Engineer: The target is a lysozyme inhibitor LprI N-terminal domain-containing protein from Pseudomonas.

Target sequence: MRYEAAPANAAAHASPESAQPESETDLNQNRAEQCRKELDVLKVYNKASYVKYEAEYQAIAAKTAKYMEIKDSLGSDLNYMVMPAYQFQIREFCFRVKTRLSELVLRQAK

Starting minibinder: MSVEEVEREFLRSLDSEFEFIGRKLRRAVERGDERALRAVLRYQRRKLRRMLRDYERELRRAA

The two are predicted to dock like this:
């Protein structure tokens, strides 16, 4: 199979006012804020889960902070391999927090 | 394709994948389907491993 070979149109129908590029820093801050909010809400629903996930969050944050301190001293080959792994780790963790919170909310609504 | 482009495409694929599984999660919650919630997590783990392996492969080809 194949996707459509021609989304052909260059004739951009992109809406002009929404074409502003978002900075990666803004996107990362928004994700971090959302993850922190959800983790804090988890505390309200289930303290044992909160303690477990908060400890994991702190471990991930510490490893990420150490990498960020030294990344400018690393060669680009290493950074291309390592930086996406850290981005994966935090995003995968935050998705697990969201899923656990969703599960607890769902159980309470029943 | 440069290593920078490979990285950029990988990160873009990550965004798409997390958006996709986020929608699956939301639908599972709307249906009250706890089994689907856990299935989303298992799918994500397998998919992320595959994406990382593919990324490593593409970096080697670009280097």
């Amino acid at each position: 199979m194949r996707y459509e070979a021609a989304p052909a149109n260059a004739a951009a129908h992109a809406s002009p006012e929404s074409a502003q590029p978002e900075s990666e820093t803004d996107l990362n801050q928004n994700r971090a804020e959302q993850c922190r909010k959800e983790l804090d809400v988890l505390k309200v629903y289930n303290k044992a889960s909160y303690v477990k996930y908060e400890a994991e969050y702190q471990a991930i944050a510490a490893k990420t902070a150490k990498y960020m301190e030294i990344k400018d001293s690393l060669g680009s080959d290493l950074n291309y391999m390592v930086m996406p792994a850290y981005q994966f780790q935090i995003r995968e963790f935050c998705f697990r927090v969201k899923t656990r919170l969703s599960e607890l909310v769902l159980r309470q609504a029943k | 394709m440069s290593v920078e482009e490979v990285e950029r495409e990988f990160l873009r694929s990550l965004d798409s994948e997390f958006e996709f599984i986020g929608r699956k999660l939301r639908r599972a919650v709307e249906r009250g389907d706890e089994r689907a919630l856990r299935a989303v997590l298992r799918y994500q783990r397998r998919k992320l491993r595959r994406m990382l392996r593919d990324y490593e492969r593409e970096l080697r080809r670009a280097a």

Analyst: All structures and binding outcomes here are computed, and none has been checked by experiment.

Engineer: What happens when the binder takes V3L and L52H together?

Analyst: Predicted binding is reduced. In the binder's first helix, Leu3 rests against the target's Tyr80, as Val3 does. In its second helix, Leu52 lies against the target's Phe88, whereas His52 only grazes Ala85. The binder's Arg38 also loses its salt bridge to Glu103. Losing the nonpolar contact with Phe88 may be the cost, but the substitutions are not separated. The starting design remains the parent.

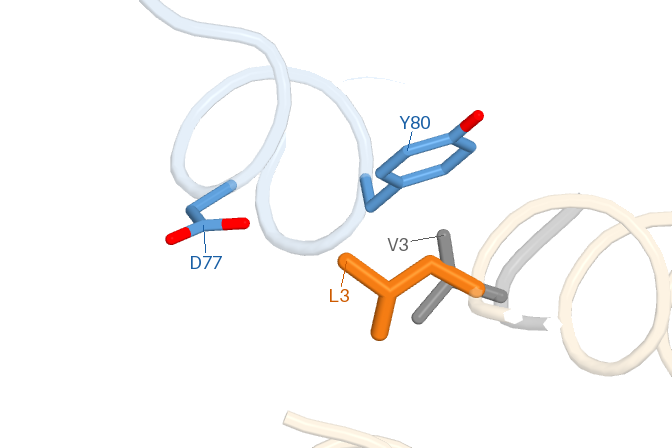
V3L near the target's Asp77 and Tyr80, with the old side chain in gray, the new one in orange and target residues in blue. These views use one predicted model apiece and draw its polar contacts as dashes; only those that persist from model to model count as bonds in the text.

Engineer: How about F18M with L37Q?

Analyst: The pair is predicted to be severely damaging. In the parent, Phe18 on the first helix sits against the target's Arg91, Glu92 and Phe95, and Leu37 on the second meets Glu103 and Leu106. The mutant cannot be placed reliably, so its contacts are unknown. Losing an aromatic ring or making a hydrophobic position polar could each be responsible.

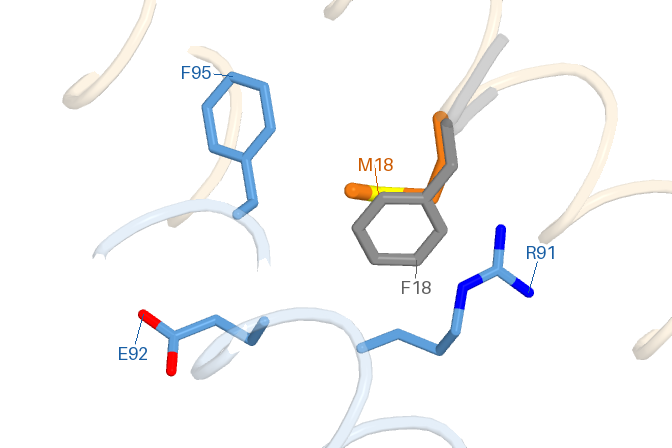
F18M with the target's Arg91, Glu92 and Phe95.

Engineer: And F18R on its own?

Analyst: It is far inferior by the score, again without a trustworthy binding mode. Arginine could in principle pair with the target's Glu92, but it also brings positive charge toward Arg91 and removes the ring beside Phe95. I infer that this site needs the broad nonpolar face of phenylalanine.

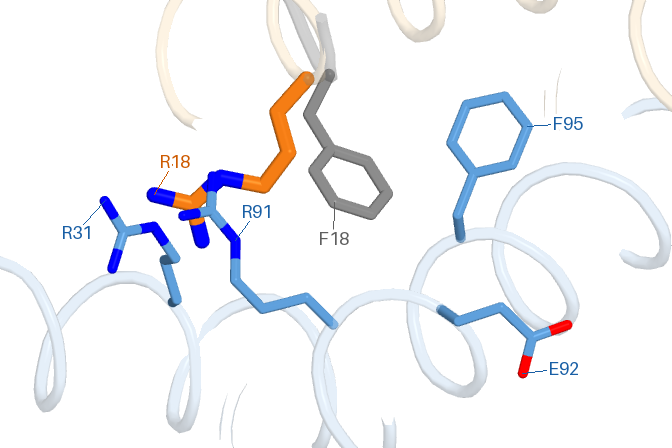
F18R laid onto the parent's pose, with the target's Arg31, Arg91, Glu92 and Phe95.

Engineer: What does E7Y do?

Analyst: Predicted binding is improved. Glu7, on the binder's first helix, lies against the target's Tyr80 and Pro84. Tyr7 keeps both and reaches Met83 as well. That patch is largely nonpolar, so an aromatic ring probably suits it better than a carboxylate, which prefers water. This mutant becomes the parent.

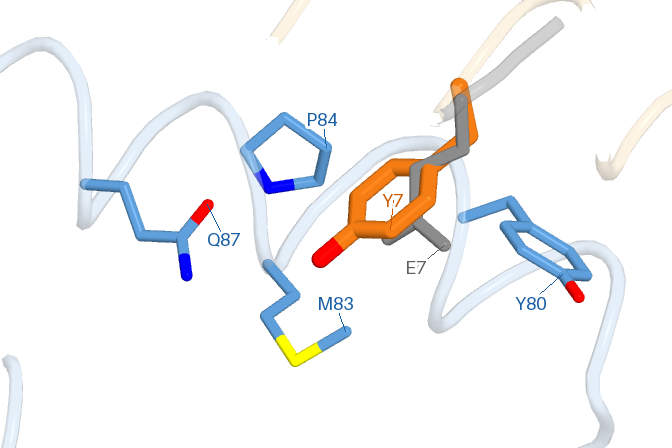
E7Y with the target's Tyr80, Met83, Pro84 and Gln87.

Engineer: What about L52Y?

Analyst: The substitution is predicted to be deleterious in this parent. Tyr52 retains leucine's contact with the target's Phe88, adds Ala85 and forms a hydrogen bond to the backbone of Met81. Those look like gains, so the contacts do not explain the result. Leu52 stays.

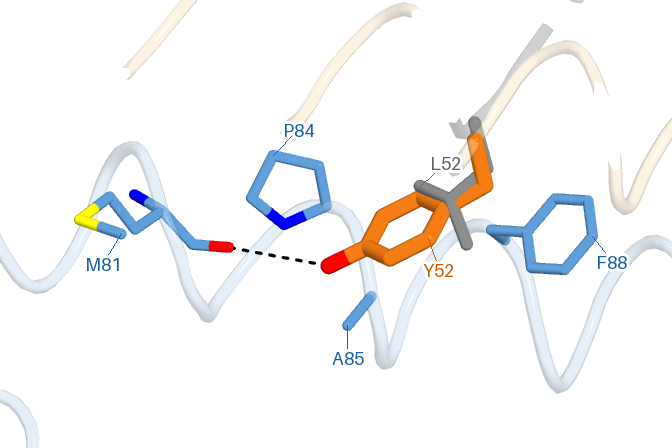
L52Y with the target's Met81, Pro84, Ala85 and Phe88.

Engineer: How does L14S fare?

Analyst: Predicted binding is sharply reduced. Leu14, on the first helix, leans against the target's Phe88, and with serine there the complex has no dependable arrangement. A short, polar side chain probably leaves that ring poorly covered, and serine is also a weaker helix former than leucine.

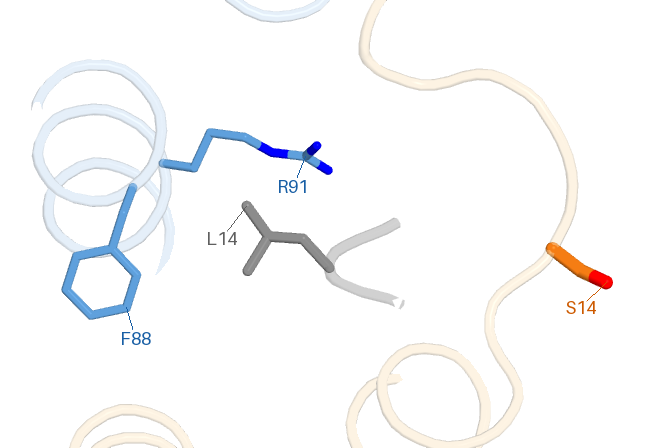
L14S laid onto the parent's pose, with the target's Phe88 and Arg91.

Engineer: What is the effect of G32L?

Analyst: It is predicted to be neutral. Gly32 sits in the loop between the binder's helices and just brushes the target's Leu106. Leu32 brushes Leu106 and Lys110, apparently too lightly to add anything. The parent keeps glycine.

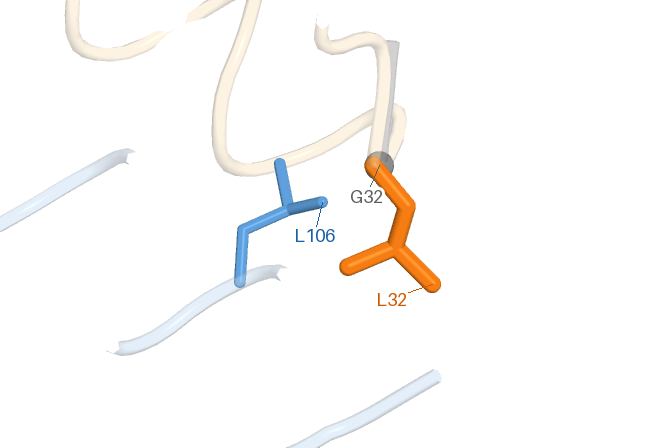
G32L with the target's Leu106.

Engineer: And D15P?

Analyst: This mutant is far inferior by the score. The binder's Asp15 forms salt bridges with the target's Arg31 and Arg91, while the proline version has no convincing placement. Proline removes the negative charge and, lacking a backbone amide hydrogen, tends to disrupt a helix. Either effect could matter in the middle of the first helix.

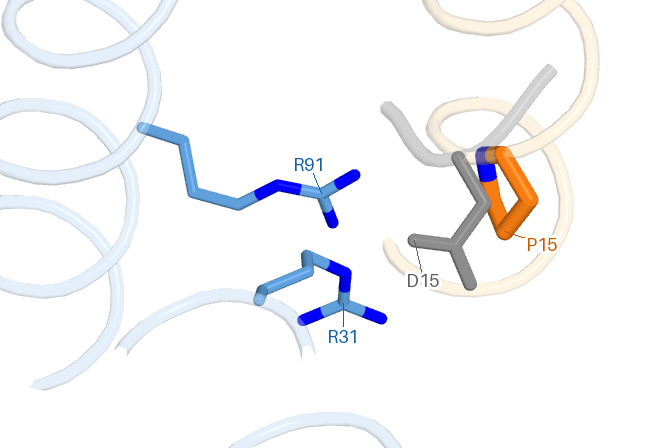
D15P laid onto the parent's pose, with the target's Arg31 and Arg91.

Engineer: What comes of F18I with L37M?

Analyst: The combination is predicted to be strongly deleterious. Ile18 still meets the target's Arg91 but loses Glu92 and Phe95. Met37 touches Ser102 and Glu103, just as Leu37 does in the current parent. New contacts from the binder's Leu11 to Gln87 and Leu14 to Arg91 do not compensate. I suspect the missing ring at position 18, though the pairing leaves that unproven.

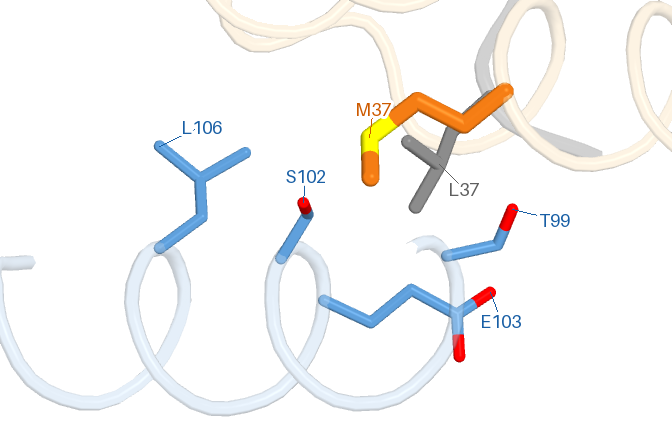
L37M with the target's Thr99, Ser102, Glu103 and Leu106.

Engineer: What does R12L change?

Analyst: Predicted binding is essentially unchanged. At this position on the first helix, neither arginine nor leucine makes a consistent contact with the target, which probably explains the indifference. Arg12 is retained.

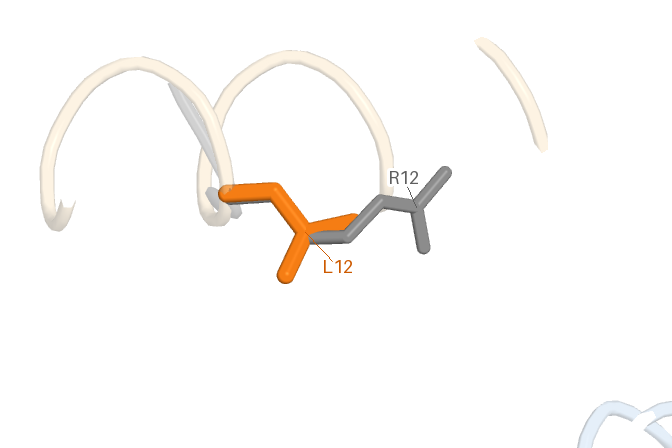
R12L with the parent laid onto the mutant's pose and no target residue close enough to be drawn.

Engineer: How about F18L with L37V?

Analyst: Predicted binding is reduced. Leu18 keeps the target's Phe95 but gives up Arg91 and Glu92, and the shorter Val37 keeps Glu103 but loses Ser102. Hydrogen bonds appear from the binder's Tyr7 to Gln87 and Gln44 to Thr99. However, its Leu25 and Val40 come away from Phe95, and Leu59 from Tyr80. The smaller side chains seem to loosen the nonpolar fit, although I cannot divide the blame between them. The parent still carries only E7Y.

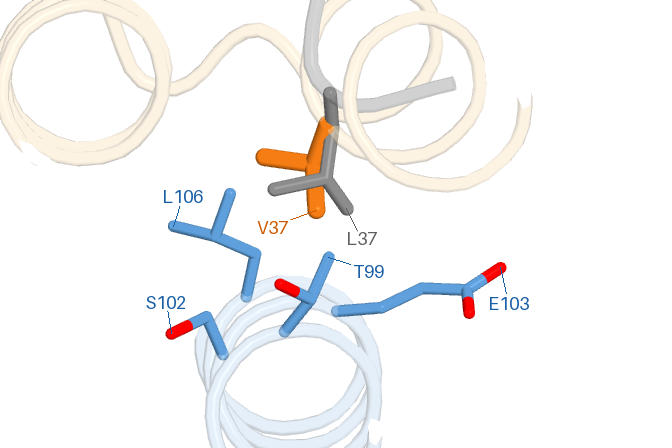
L37V with the target's Thr99, Ser102, Glu103 and Leu106.

Engineer: What happens with V3L and Y55W?

Analyst: Together they are predicted to be advantageous. Leu3 extends beyond the target's Tyr80 to Asp77 and Met81. On the second helix, Trp55 gives up tyrosine's hydrogen bond to the Tyr80 backbone, keeps Pro84 and adds Met81. The binder shifts on the target, and its Leu59 leaves Tyr80. Fuller nonpolar coverage around Met81 may outweigh those losses, but neither substitution can be credited alone. Both enter the parent.

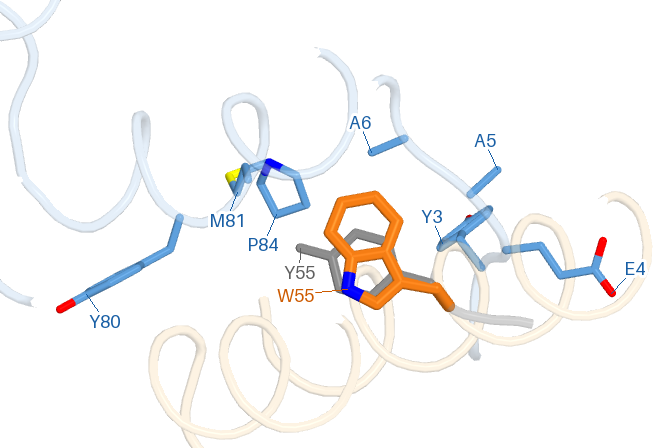
Y55W with the parent laid onto the mutant's pose, showing target residues including Tyr80, Met81 and Pro84.

Engineer: And L41A?

Analyst: The mutant is superior by the score. In this parent, Leu41 on the second helix presses against the target's Thr99, whereas Ala41 hardly reaches it. Reduced contact does not itself explain a gain. Perhaps alanine, a good helix former, relieves crowding and lets the surrounding residues settle. Ala41 is carried forward.

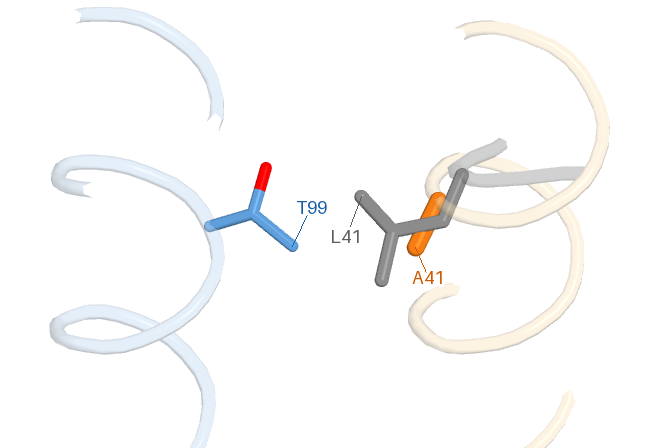
L41A with the target's Thr99.

Engineer: What does W55M do?

Analyst: It is predicted to be tolerated, with no clear gain or loss. Trp55 now covers the target's Met81, Pro84 and Ala85, while Met55 keeps only Pro84. Elsewhere, the binder's Glu4 gains a hydrogen bond to Tyr80 and its Ala63 meets Met81, which may offset the lost coverage. Tryptophan stays, though it does not appear essential.

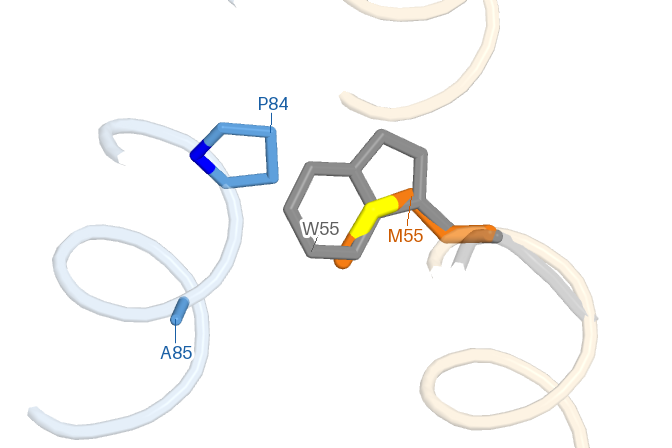
W55M with the parent laid onto the mutant's pose, showing the target's Pro84 and Ala85.

Engineer: How does G32I fare?

Analyst: Predicted binding is greatly reduced. Where glycine only skims the target's Leu106, Ile32 makes firm contact with Leu106 and Lys110, so the contacts offer no explanation. Since leucine is tolerated here in an earlier parent, size alone is an unlikely cause. Isoleucine branches right beside the backbone, which may strain the binder's loop.

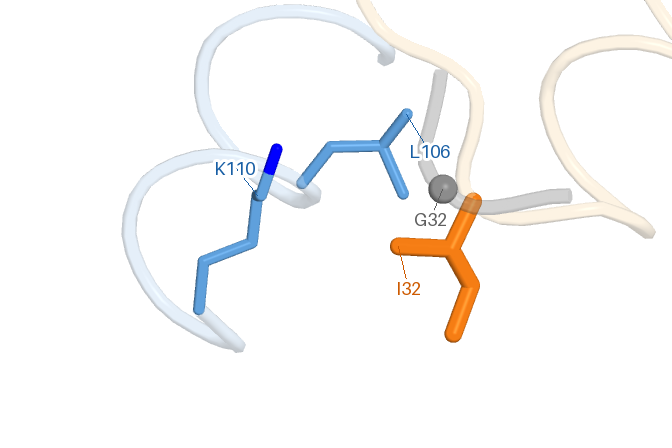
G32I with the target's Leu106 and Lys110.

Engineer: What about Y7F with W55Y?

Analyst: The pair is inferior by the score. In the current parent, Tyr7 has a hydrogen bond to the target's Glu24. Phe7 lacks the hydroxyl for it and also loses Met83, keeping Tyr80 and Pro84. Tyr55 regains the hydrogen bond to the Tyr80 backbone and holds Pro84, but lets go of Met81 and Ala85. The binder's Leu3 loses Met81 too. Thinner coverage of this patch is a plausible cause, with either substitution potentially contributing.

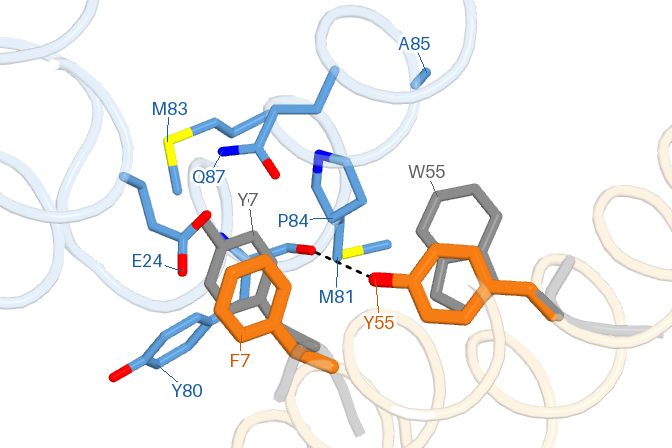
Y7F and W55Y with the target's Glu24, Tyr80, Met81, Met83, Pro84, Ala85 and Gln87.

Engineer: What is the effect of L25Y?

Analyst: It is predicted to be damaging. Leu25, late in the first helix, rests on the target's Phe95, Lys98 and Thr99. Tyr25 keeps these and adds contact with Ser102, including a hydrogen bond, while the binder's Glu34 gains a salt bridge and other contacts with Arg107. None of that accounts for the decline. The parent keeps Leu25.

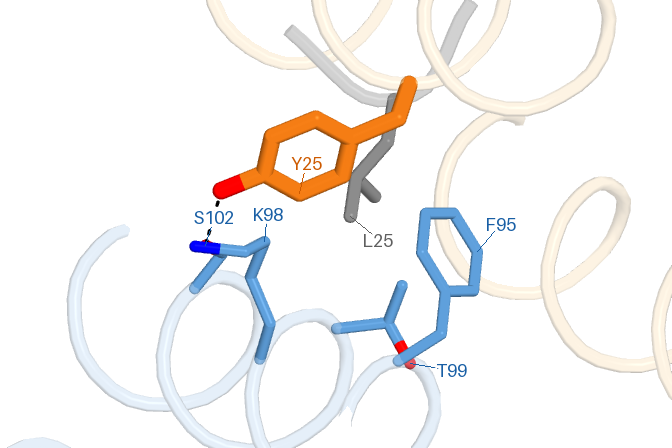
L25Y with the target's Phe95, Lys98, Thr99 and Ser102.

Engineer: And I21M with L52Y?

Analyst: This combination is predicted to be beneficial and becomes the parent. Met21, on the first helix, meets the target's Phe95 as isoleucine does. Tyr52 keeps Phe88 and adds Ala85, this time without the hydrogen bond to Met81. L52Y alone is unfavorable in an earlier parent, so the gain could come from flexible methionine fitting Phe95 better, from intervening substitutions such as Y55W accommodating tyrosine, or from both.

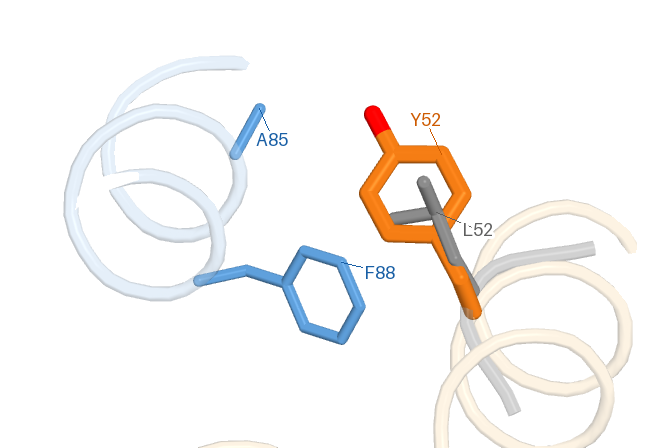
L52Y with the target's Ala85 and Phe88.

Engineer: Which design comes out best overall?

Analyst: That one, carrying V3L, E7Y, I21M, L41A, L52Y and Y55W. It is far superior to the starting design by the score, and its interface is predicted with confidence.

Final sequence: MSLEEVYREFLRSLDSEFEFMGRKLRRAVERGDERALRAVARYQRRKLRRMYRDWERELRRAA

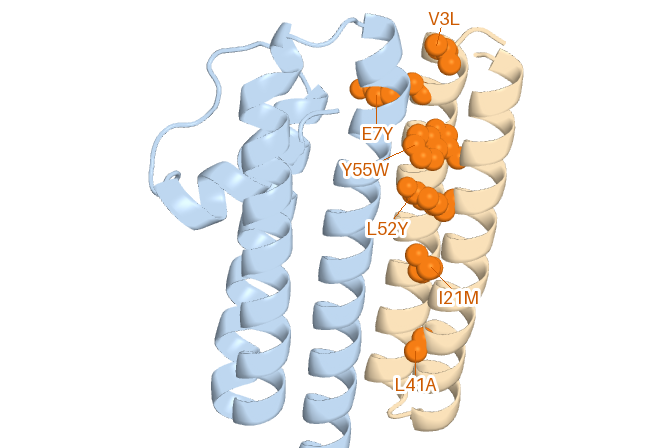
The final complex, with the target in pale blue, the binder in pale orange and the side chains that differ from the start as orange spheres.

Engineer: So what does this target want from a binder?

Analyst: The predictions favor nonpolar coverage along the target's helical surface. Around its Tyr80, Met81, Met83 and Pro84, they favor tyrosine at binder position 7, accompanied by Leu3 and Trp55, with methionine tolerated at 55. The target's Phe88 is covered by the binder's Phe10, Leu14, Leu48 and Tyr52, although tyrosine's value there is uncertain and may depend on context. The target's Phe95 is surrounded by the binder's Phe18, Met21, Leu25, Val40 and Gln44, and every mutant replacing Phe18 has reduced predicted binding.

Acidic side chains complement the target's basic ones, with the binder's Asp15 meeting Arg91 and its Glu34 meeting Arg107 and Lys110. At binder position 41, small alanine is preferred to leucine. The predictions argue against arginine at 18, serine at 14, proline at 15, tyrosine at 25 and isoleucine at 32. They also caution against judging a substitution by its added contacts, since a mutant can touch more of the target and still be predicted to bind less well.